# Mutating a helical minibinder against archease

The starting design was an 83-residue, three-helix minibinder against protein archease from Methanonatronarchaeia, possibly a single domain of it.

Target sequence: MKKFKFLEHTADAQFIAYGRTIEEAFENVGLATFEAMLNTDRIDLEEKIEIDLHAQQIEELVYEWLSELIFLFSANNIVFNKFDVNIDRDEDGFKLSGSILGEKIDMEKHKIHTEVKAPTYHGLSVKQNDFFEIKVLLDT

Starting design: SPFRRRRFARRWARYIRTFASRDPEELEAFYEYLADQARRLERQLREARRSGGSEREYRFLESDLEFLLEAMRFVREAIEARR

This is the structural model for those sequences.
Amino acid sequence: MKKFKFLEHTADAQFIAYGRTIEEAFENVGLATFEAMLNTDRIDLEEKIEIDLHAQQIEELVYEWLSELIFLFSANNIVFNKFDVNIDRDEDGFKLSGSILGEKIDMEKHKIHTEVKAPTYHGLSVKQNDFFEIKVLLDT
Amino acid sequence: SPFRRRRFARRWARYIRTFASRDPEELEAFYEYLADQARRLERQLREARRSGGSEREYRFLESDLEFLLEAMRFVREAIEARR
């Protein structure tokens, strides 16, 4: 099963990410976000960051997930290639706990060609049929 | 809601907890990042209102913007405290 597919869009990056579980789909959303900016094969696993997030709705959790990843990219100059997440339901919604791995940006090595500025709520959706599909439009 | 307030603070908590150790230039860059995010969020909110977005979407975006503006005030105060 493919991890994600980029869709045609005039100004911004849009994709559908897939997963056999919701966790796998979130991991592939993360990978697609960085693939929109660079060849993720150029990213080595030198640093590990722990993430804890919570949201009432699963779509809100996708937004919070991408906001955190984009923040770390933009503010802390880190790019990521591996995402290990666990998602649990509690009385207040959904909790994500996870580890993400990557390294500090190296302009020569990574050759970033597109800058993702933020996620958007436009067309943001999580669907489950035989597998999970997460559709995202990124502000670039 | 205490849940939203705690969630927002935790999302930025890693960065905020290290403000005492950051130099003024890093704090200025962080402030500008937050300001840019706030402008993008305001655009999304306006578009959601025009296109008839759901009430839950409105409330989420408004809550996220409120916490972001609060974070900006905190960072600005930290910058001013170092001058």

Binder helix 1 lay along the target helix carrying Glu64, Glu68 and Phe71. Helix 2 ran from the target's Phe71 and Ser74 toward its Lys117, Asp139 and Tyr121, while helix 3 rested on target Glu60, Tyr63 and Tyr121. Nothing was tested at the bench: all structures and binding effects here were computed. Each variant was made from the best design so far and compared with it.

## Helices 2 and 3, around target Tyr63 and Tyr121

The first mutation, p.Phe60Trp, replaced a binder ring that rested against target Glu60, Tyr63 and Tyr121. Predicted affinity fell sharply, and no reliable binding arrangement emerged. The larger indole probably did not fit the space between those side chains.

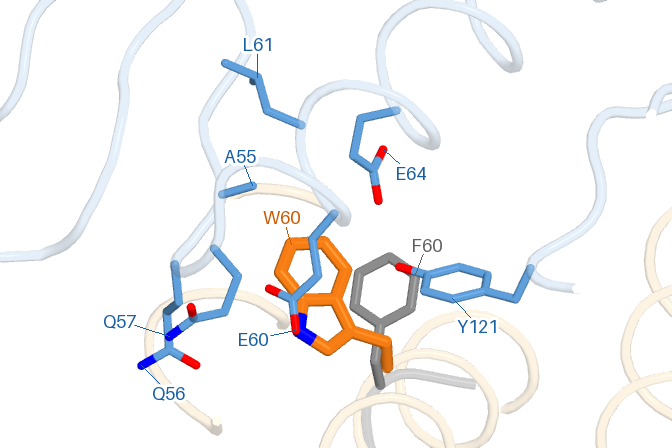
Binder p.Phe60Trp is overlaid near target Glu60, Glu64 and Tyr121, with the old side chain gray, the new one orange and target residues blue. Dashes in these pictures mark polar contacts in a single prediction; the text follows the consensus of the predictions, so the two can differ.

In p.Leu41Met, the original leucine only grazed target Tyr63. Given this mutation, the binder was expected to bind about as well as before. Methionine reached Tyr63 properly, and new hydrogen bonds joined binder Tyr15 to target Glu68 and binder Asp64 to target Tyr121. The extra contacts brought no clear benefit, so leucine stayed.

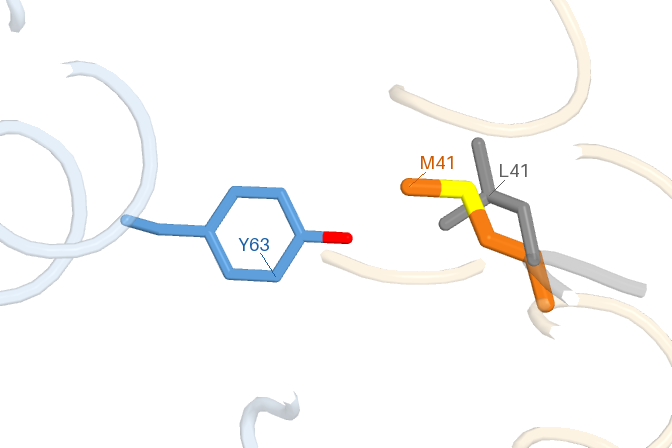
Binder p.Leu41Met is shown beside target Tyr63.

The pair p.Tyr58Val/p.Leu69Arg changed two helix 3 residues with no lasting target contact. The predicted verdict was no gain, no loss, and neither was kept. The new side chains also stayed clear of the target, although the binder sat differently, a shift the contacts did not explain.

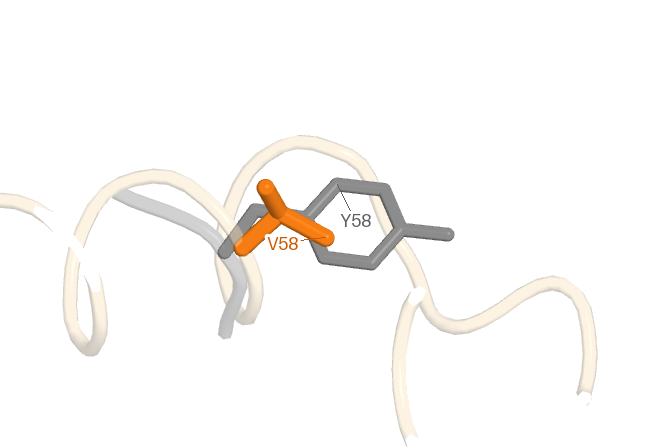
Binder p.Tyr58Val appears in an overlay, with no target residue near enough to draw.

Next came p.Gln44Tyr. The glutamine lay against target Thr120 and hydrogen-bonded to the backbone of target Tyr121. Modelled affinity dropped steeply, and the binder could not be placed with confidence. A bulky, rigid ring presumably could not reproduce the amide's close fit to that loop.

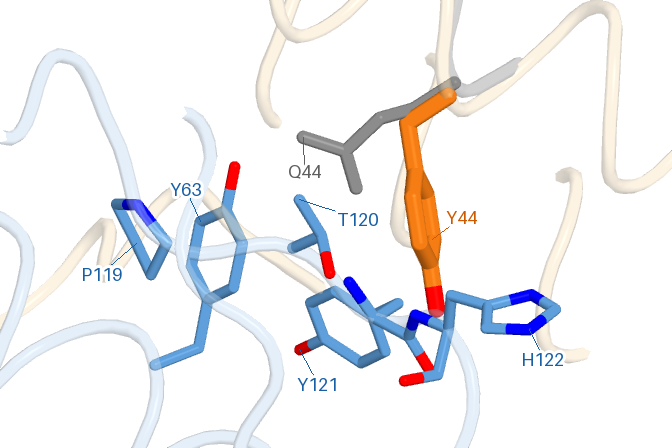
Binder p.Gln44Tyr is overlaid near target Pro119, Thr120 and Tyr121.

## The patch at target Phe71 and Ser74

In p.Arg22Leu/p.Tyr33Val, the arginine had brushed target Asn76, and the tyrosine had covered target Phe71 and Ser74. With both mutations, the binder was predicted to bind much as before, and they were not adopted. Leu22 made no lasting contact, while Val33 touched only Ser74. Binder Trp12 left Phe71, but binder Phe30 picked up target Ala75 and binder Leu61 picked up target Tyr63. That repacking may have offset the lost ring.

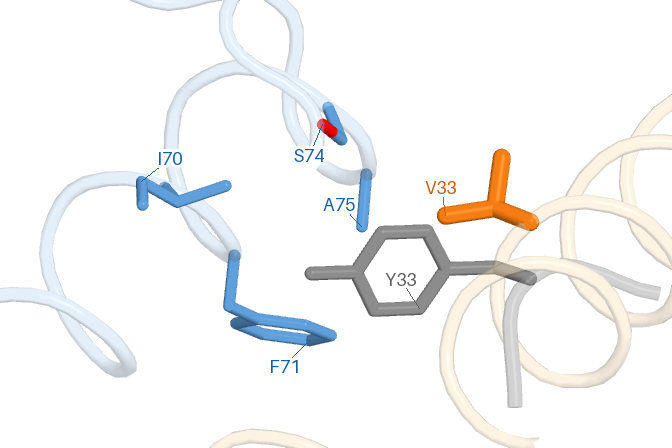
Binder p.Tyr33Val is shown with target Ile70, Phe71, Ser74 and Ala75.

The single mutation p.Tyr33Arg replaced the same ring on target Phe71 and Ser74. This variant was dropped, with weaker predicted binding. Arginine lay against Ser74 and hydrogen-bonded to its backbone, but missed Phe71. Binder Arg10 gained a salt bridge to target Asp52, while the links from binder Gln37 to target Lys117 and binder Arg43 to target Asp139 disappeared. A charged group here seemed to suit the patch poorly and unsettle helix 2.

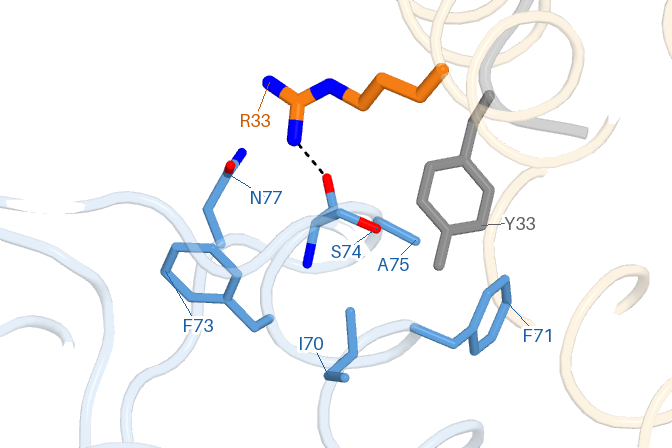
Binder p.Tyr33Arg is shown with target Phe71, Ser74 and Ala75.

## Target Glu64 and the Lys117 strand

With p.Arg11Leu, the mutation fell on the binder's salt bridge to target Glu64. Computed affinity worsened greatly, leaving no trustworthy complex. Branched leucine may have been unable to pack well enough here to replace the charge pairing.

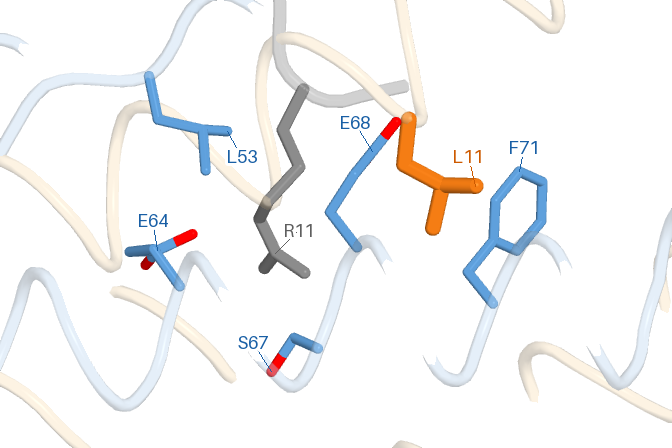
Binder p.Arg11Leu is overlaid near target Leu53, Glu64 and Glu68.

The mutation p.Gln37Asn shortened a side chain that hydrogen-bonded to the backbone of target Lys117. So changed, the binder was expected to bind far worse, and it found no dependable position. Asparagine kept the amide but was one methylene shorter, probably too short to reach a backbone held in a strand.

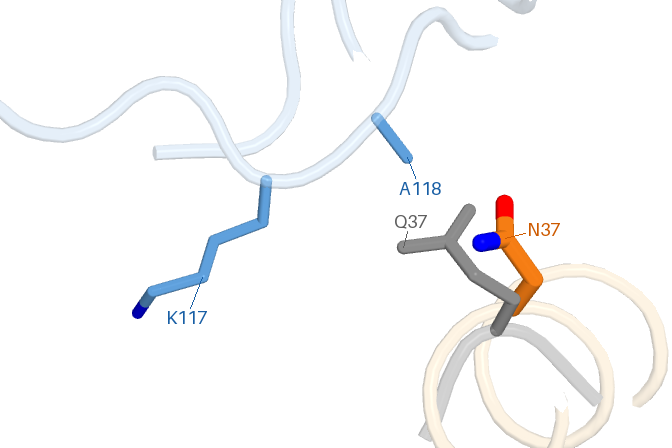
Binder p.Gln37Asn is overlaid near target Lys117 and Ala118.

In p.Arg11Tyr/p.Arg56His, binder Arg11 again started out paired with target Glu64, while binder Arg56 just skimmed target Gln57. The variant was discarded, with much poorer predicted binding and no convincing placement. Losing the salt bridge for a stiff ring was a plausible cause, but the histidine's share could not be separated.

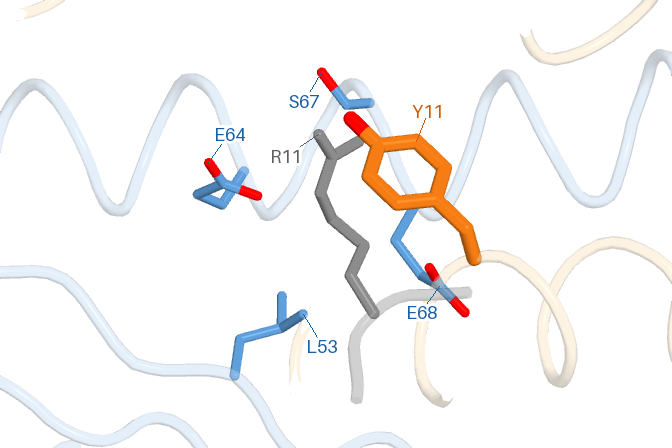
Binder p.Arg11Tyr is overlaid near target Leu53, Glu64, Ser67 and Glu68.

The pair p.Arg40Asp/p.Gln44Thr altered two helix 2 contacts. Arg40 lay along target Lys117, despite their like charges, and formed a salt bridge with target Asp139. Gln44 held the target's Thr120–Tyr121 loop. Predicted affinity plunged, and no reliable complex formed. Aspartate would be expected to repel Asp139, and threonine might fall short of the loop, so either or both could have been responsible.

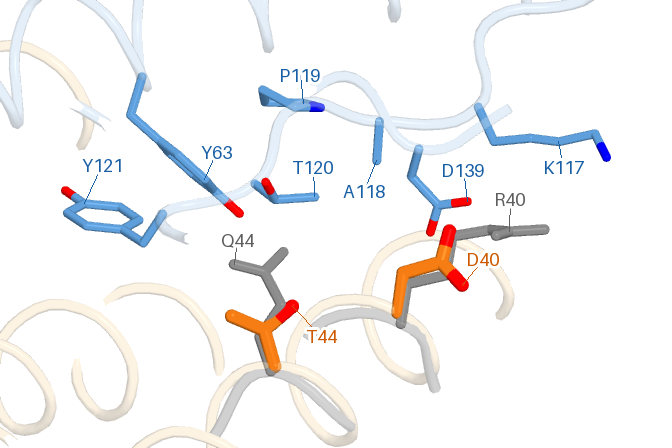
Binder p.Arg40Asp/p.Gln44Thr is overlaid near target Lys117, Thr120, Tyr121 and Asp139.

Then came p.Asp64Phe, where the binder's aspartate sat close to the similarly charged target Glu64. Given this mutation, the binder was predicted to bind better, and the variant became the best design so far. The ring settled against target Tyr63, Glu64 and Ser67. Binder Arg22 gained a hydrogen bond to target Asn76 and binder Leu61 reached Tyr63, though binder Trp12 left target Phe71. The swap likely helped twice, removing repulsion and adding nonpolar packing.

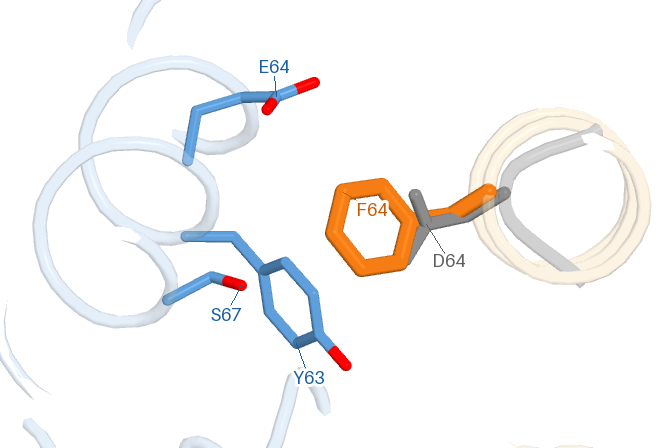
Binder p.Asp64Phe is shown with target Tyr63, Glu64 and Ser67.

On that background, p.Arg11Met replaced an arginine that now formed salt bridges with both target Glu64 and Glu68. This variant was a keeper, with better predicted binding, and took over as the best design so far. Methionine lay across target Leu53, Glu64 and Glu68, and binder Arg10 also reached Leu53. Its flexible, unbranched chain may have fitted where leucine and tyrosine could not. Those two were tried with Asp64 still in the binder, however, so removing that acid may also have made the arginine dispensable.

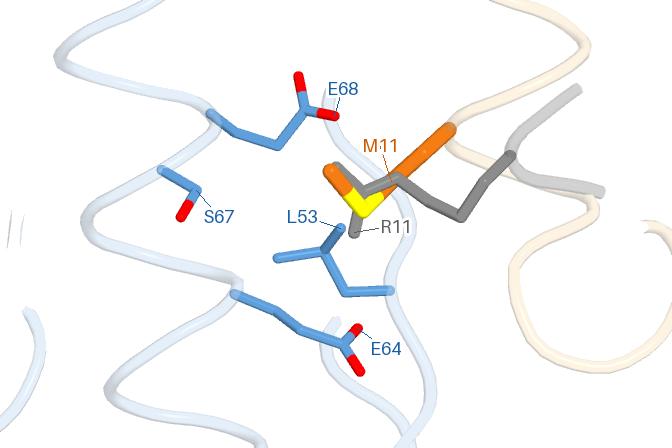
Binder p.Arg11Met is shown with target Leu53, Glu64, Ser67 and Glu68.

## The aromatic contacts and the binder's N-terminus

In p.Glu47Val/p.Phe60Met, the glutamate had no lasting target contact, while the ring touched target Glu60, Tyr63, Glu64 and Tyr121. Modelled affinity worsened substantially. Val47 only grazed target His122, and Met60 kept the ring's partners except Glu64. Helix 1 contacts changed too: binder Phe8 lost Glu64, binder Met11 lost Leu53 and Glu64, and binder Phe3 met target residues 54 to 56. Together with the tryptophan result, this suggested a close fit for phenylalanine, although Val47 could have contributed.

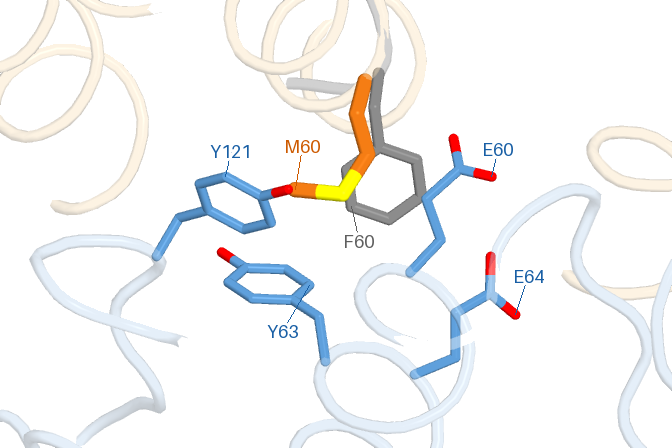
Binder p.Phe60Met is shown with target Glu60, Tyr63, Glu64 and Tyr121.

The pair p.Phe30Leu/p.Glu57Tyr changed a binder ring on target Phe71 and Ala75, along with a binder glutamate against target Tyr121. With these mutations, binding was expected to be far weaker, and no credible arrangement was found. Leucine may have underfilled the Phe71 patch, or tyrosine may have crowded Tyr121. The variant could not distinguish the two.

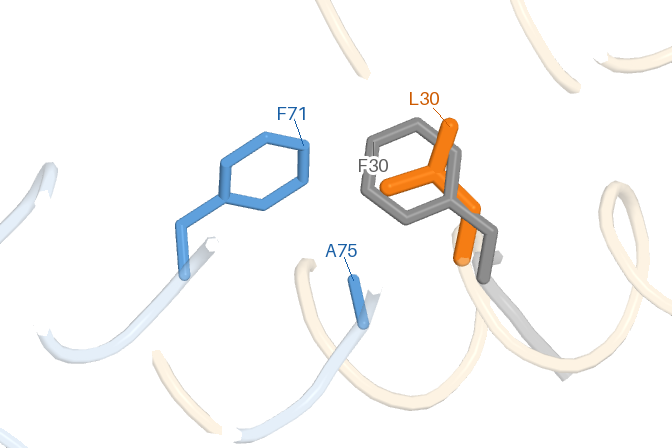
Binder p.Phe30Leu is overlaid near target Phe71 and Ala75.

The mutation p.Arg7Lys replaced an arginine that had by then moved its salt bridge from target Glu64 to Glu60. The variant was dropped for weaker predicted binding. Lysine paired with Glu64 instead, binder Phe8 lost that residue, and binder Arg10 lost target Asp52 and Leu53, while binder Phe3 met target residues 54 to 56. Keeping the charge was apparently not enough, perhaps because the change of partner displaced helix 1.

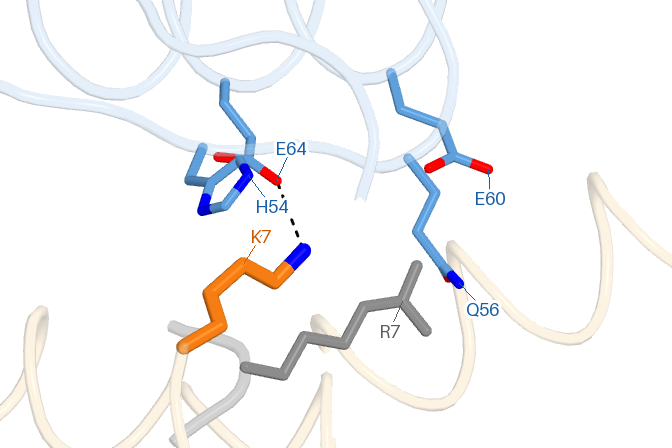
Binder p.Arg7Lys is shown with target His54, Gln56, Glu60 and Glu64.

At the N-terminus, p.Pro2Lys/p.Phe3Pro replaced two binder residues without lasting target contacts, Phe3 having left its original place on target Gln56. Predicted affinity improved, making this the best design so far. Neither new residue held a contact, so the interface offered no direct explanation. Proline might have favored the start of helix 1, or lysine might have complemented the acidic target, but neither was tested alone.

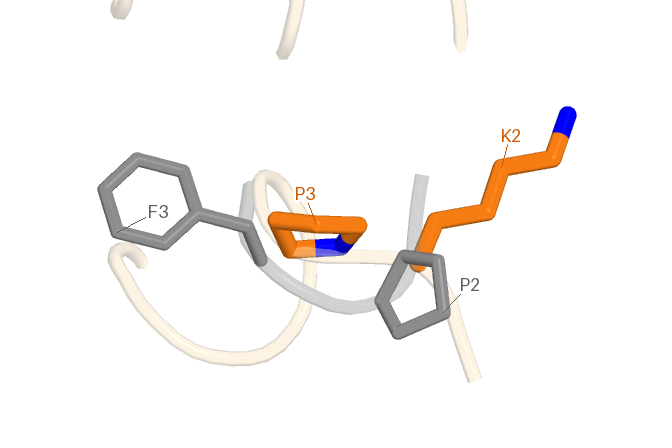
Binder p.Pro2Lys/p.Phe3Pro is shown with no target residue near enough to draw.

With p.Glu57Arg, the mutation reversed the charge of a binder side chain resting on target Tyr121. The binder was then expected to bind much worse, and its position became uncertain. Since the earlier tyrosine here was also larger and lacked the negative charge, size or charge could have mattered.

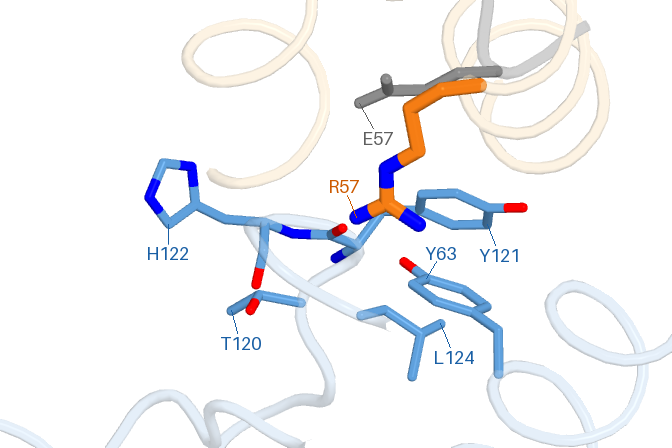
Binder p.Glu57Arg is overlaid near target Thr120, Tyr121 and His122.

The mutation p.Tyr33Thr returned to the binder ring covering target Phe71 and Ser74. This variant was set aside, with far weaker predicted binding. Threonine merely brushed target Ala118 and Asp139. Binder Met11 lost target Glu68, and binder Arg14 lost target Phe71 and Leu72. Similarly sized valine had been tolerated, so the site may prefer nonpolar surface, although valine came with a second mutation and an earlier background.

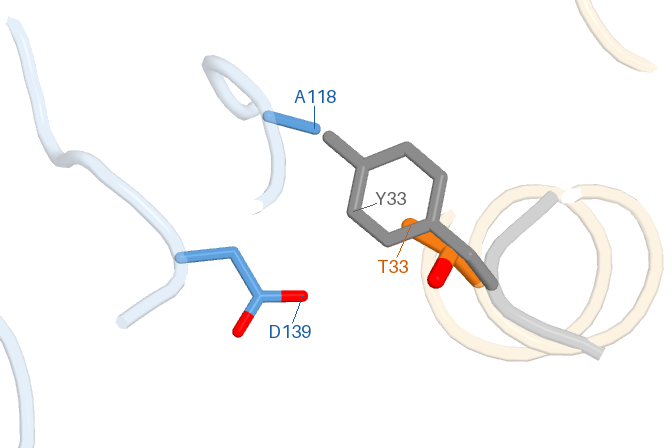
Binder p.Tyr33Thr appears in an overlay with target Ala118 and Asp139.

## The whole interface

The overall best design carried p.Pro2Lys/p.Phe3Pro/p.Arg11Met/p.Asp64Phe. It was predicted to bind far better than the starting design, with a confidently modelled interface.

Final design: SKPRRRRFARMWARYIRTFASRDPEELEAFYEYLADQARRLERQLREARRSGGSEREYRFLESFLEFLLEAMRFVREAIEARR

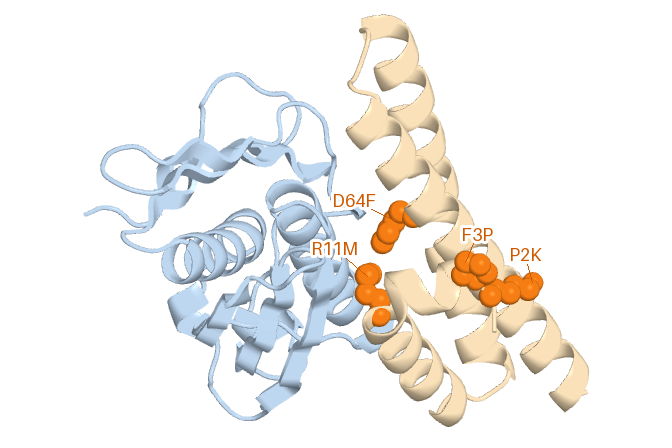
The final complex is shown with the target pale blue, the binder pale orange and the side chains that differ from the start as orange spheres.

## What this target wants from a binder

The predictions favored nonpolar cover over two aromatic patches. Target Tyr63 and Tyr121 took binder Phe60 and Leu61, with Phe64 joining on Tyr63 and Glu57 on Tyr121. Target Phe71 was covered by binder Arg14, Tyr15, Thr18, Phe30 and Tyr33. Between the patches, flexible Met11 suited target Leu53 and the stems of Glu64 and Glu68, at least with Phe64 present.

The favored polar contacts used long side chains. Binder Gln37 reached the backbone of target Lys117, and binder Gln44 reached that of Pro119 and Tyr121. Binder Arg40 paired with target Asp139, and binder Arg14 with target Glu68. Arginine was also preferred to lysine at binder position 7, though it held no steady contact in the final model.

The predictions argued against an acid at binder position 64, a shorter amide at 37, a bulky ring at 44, arginine at 57, and arginine or threonine at 33. They also favored keeping phenylalanine at 60, and avoiding leucine at 11 while the binder still carried Asp64.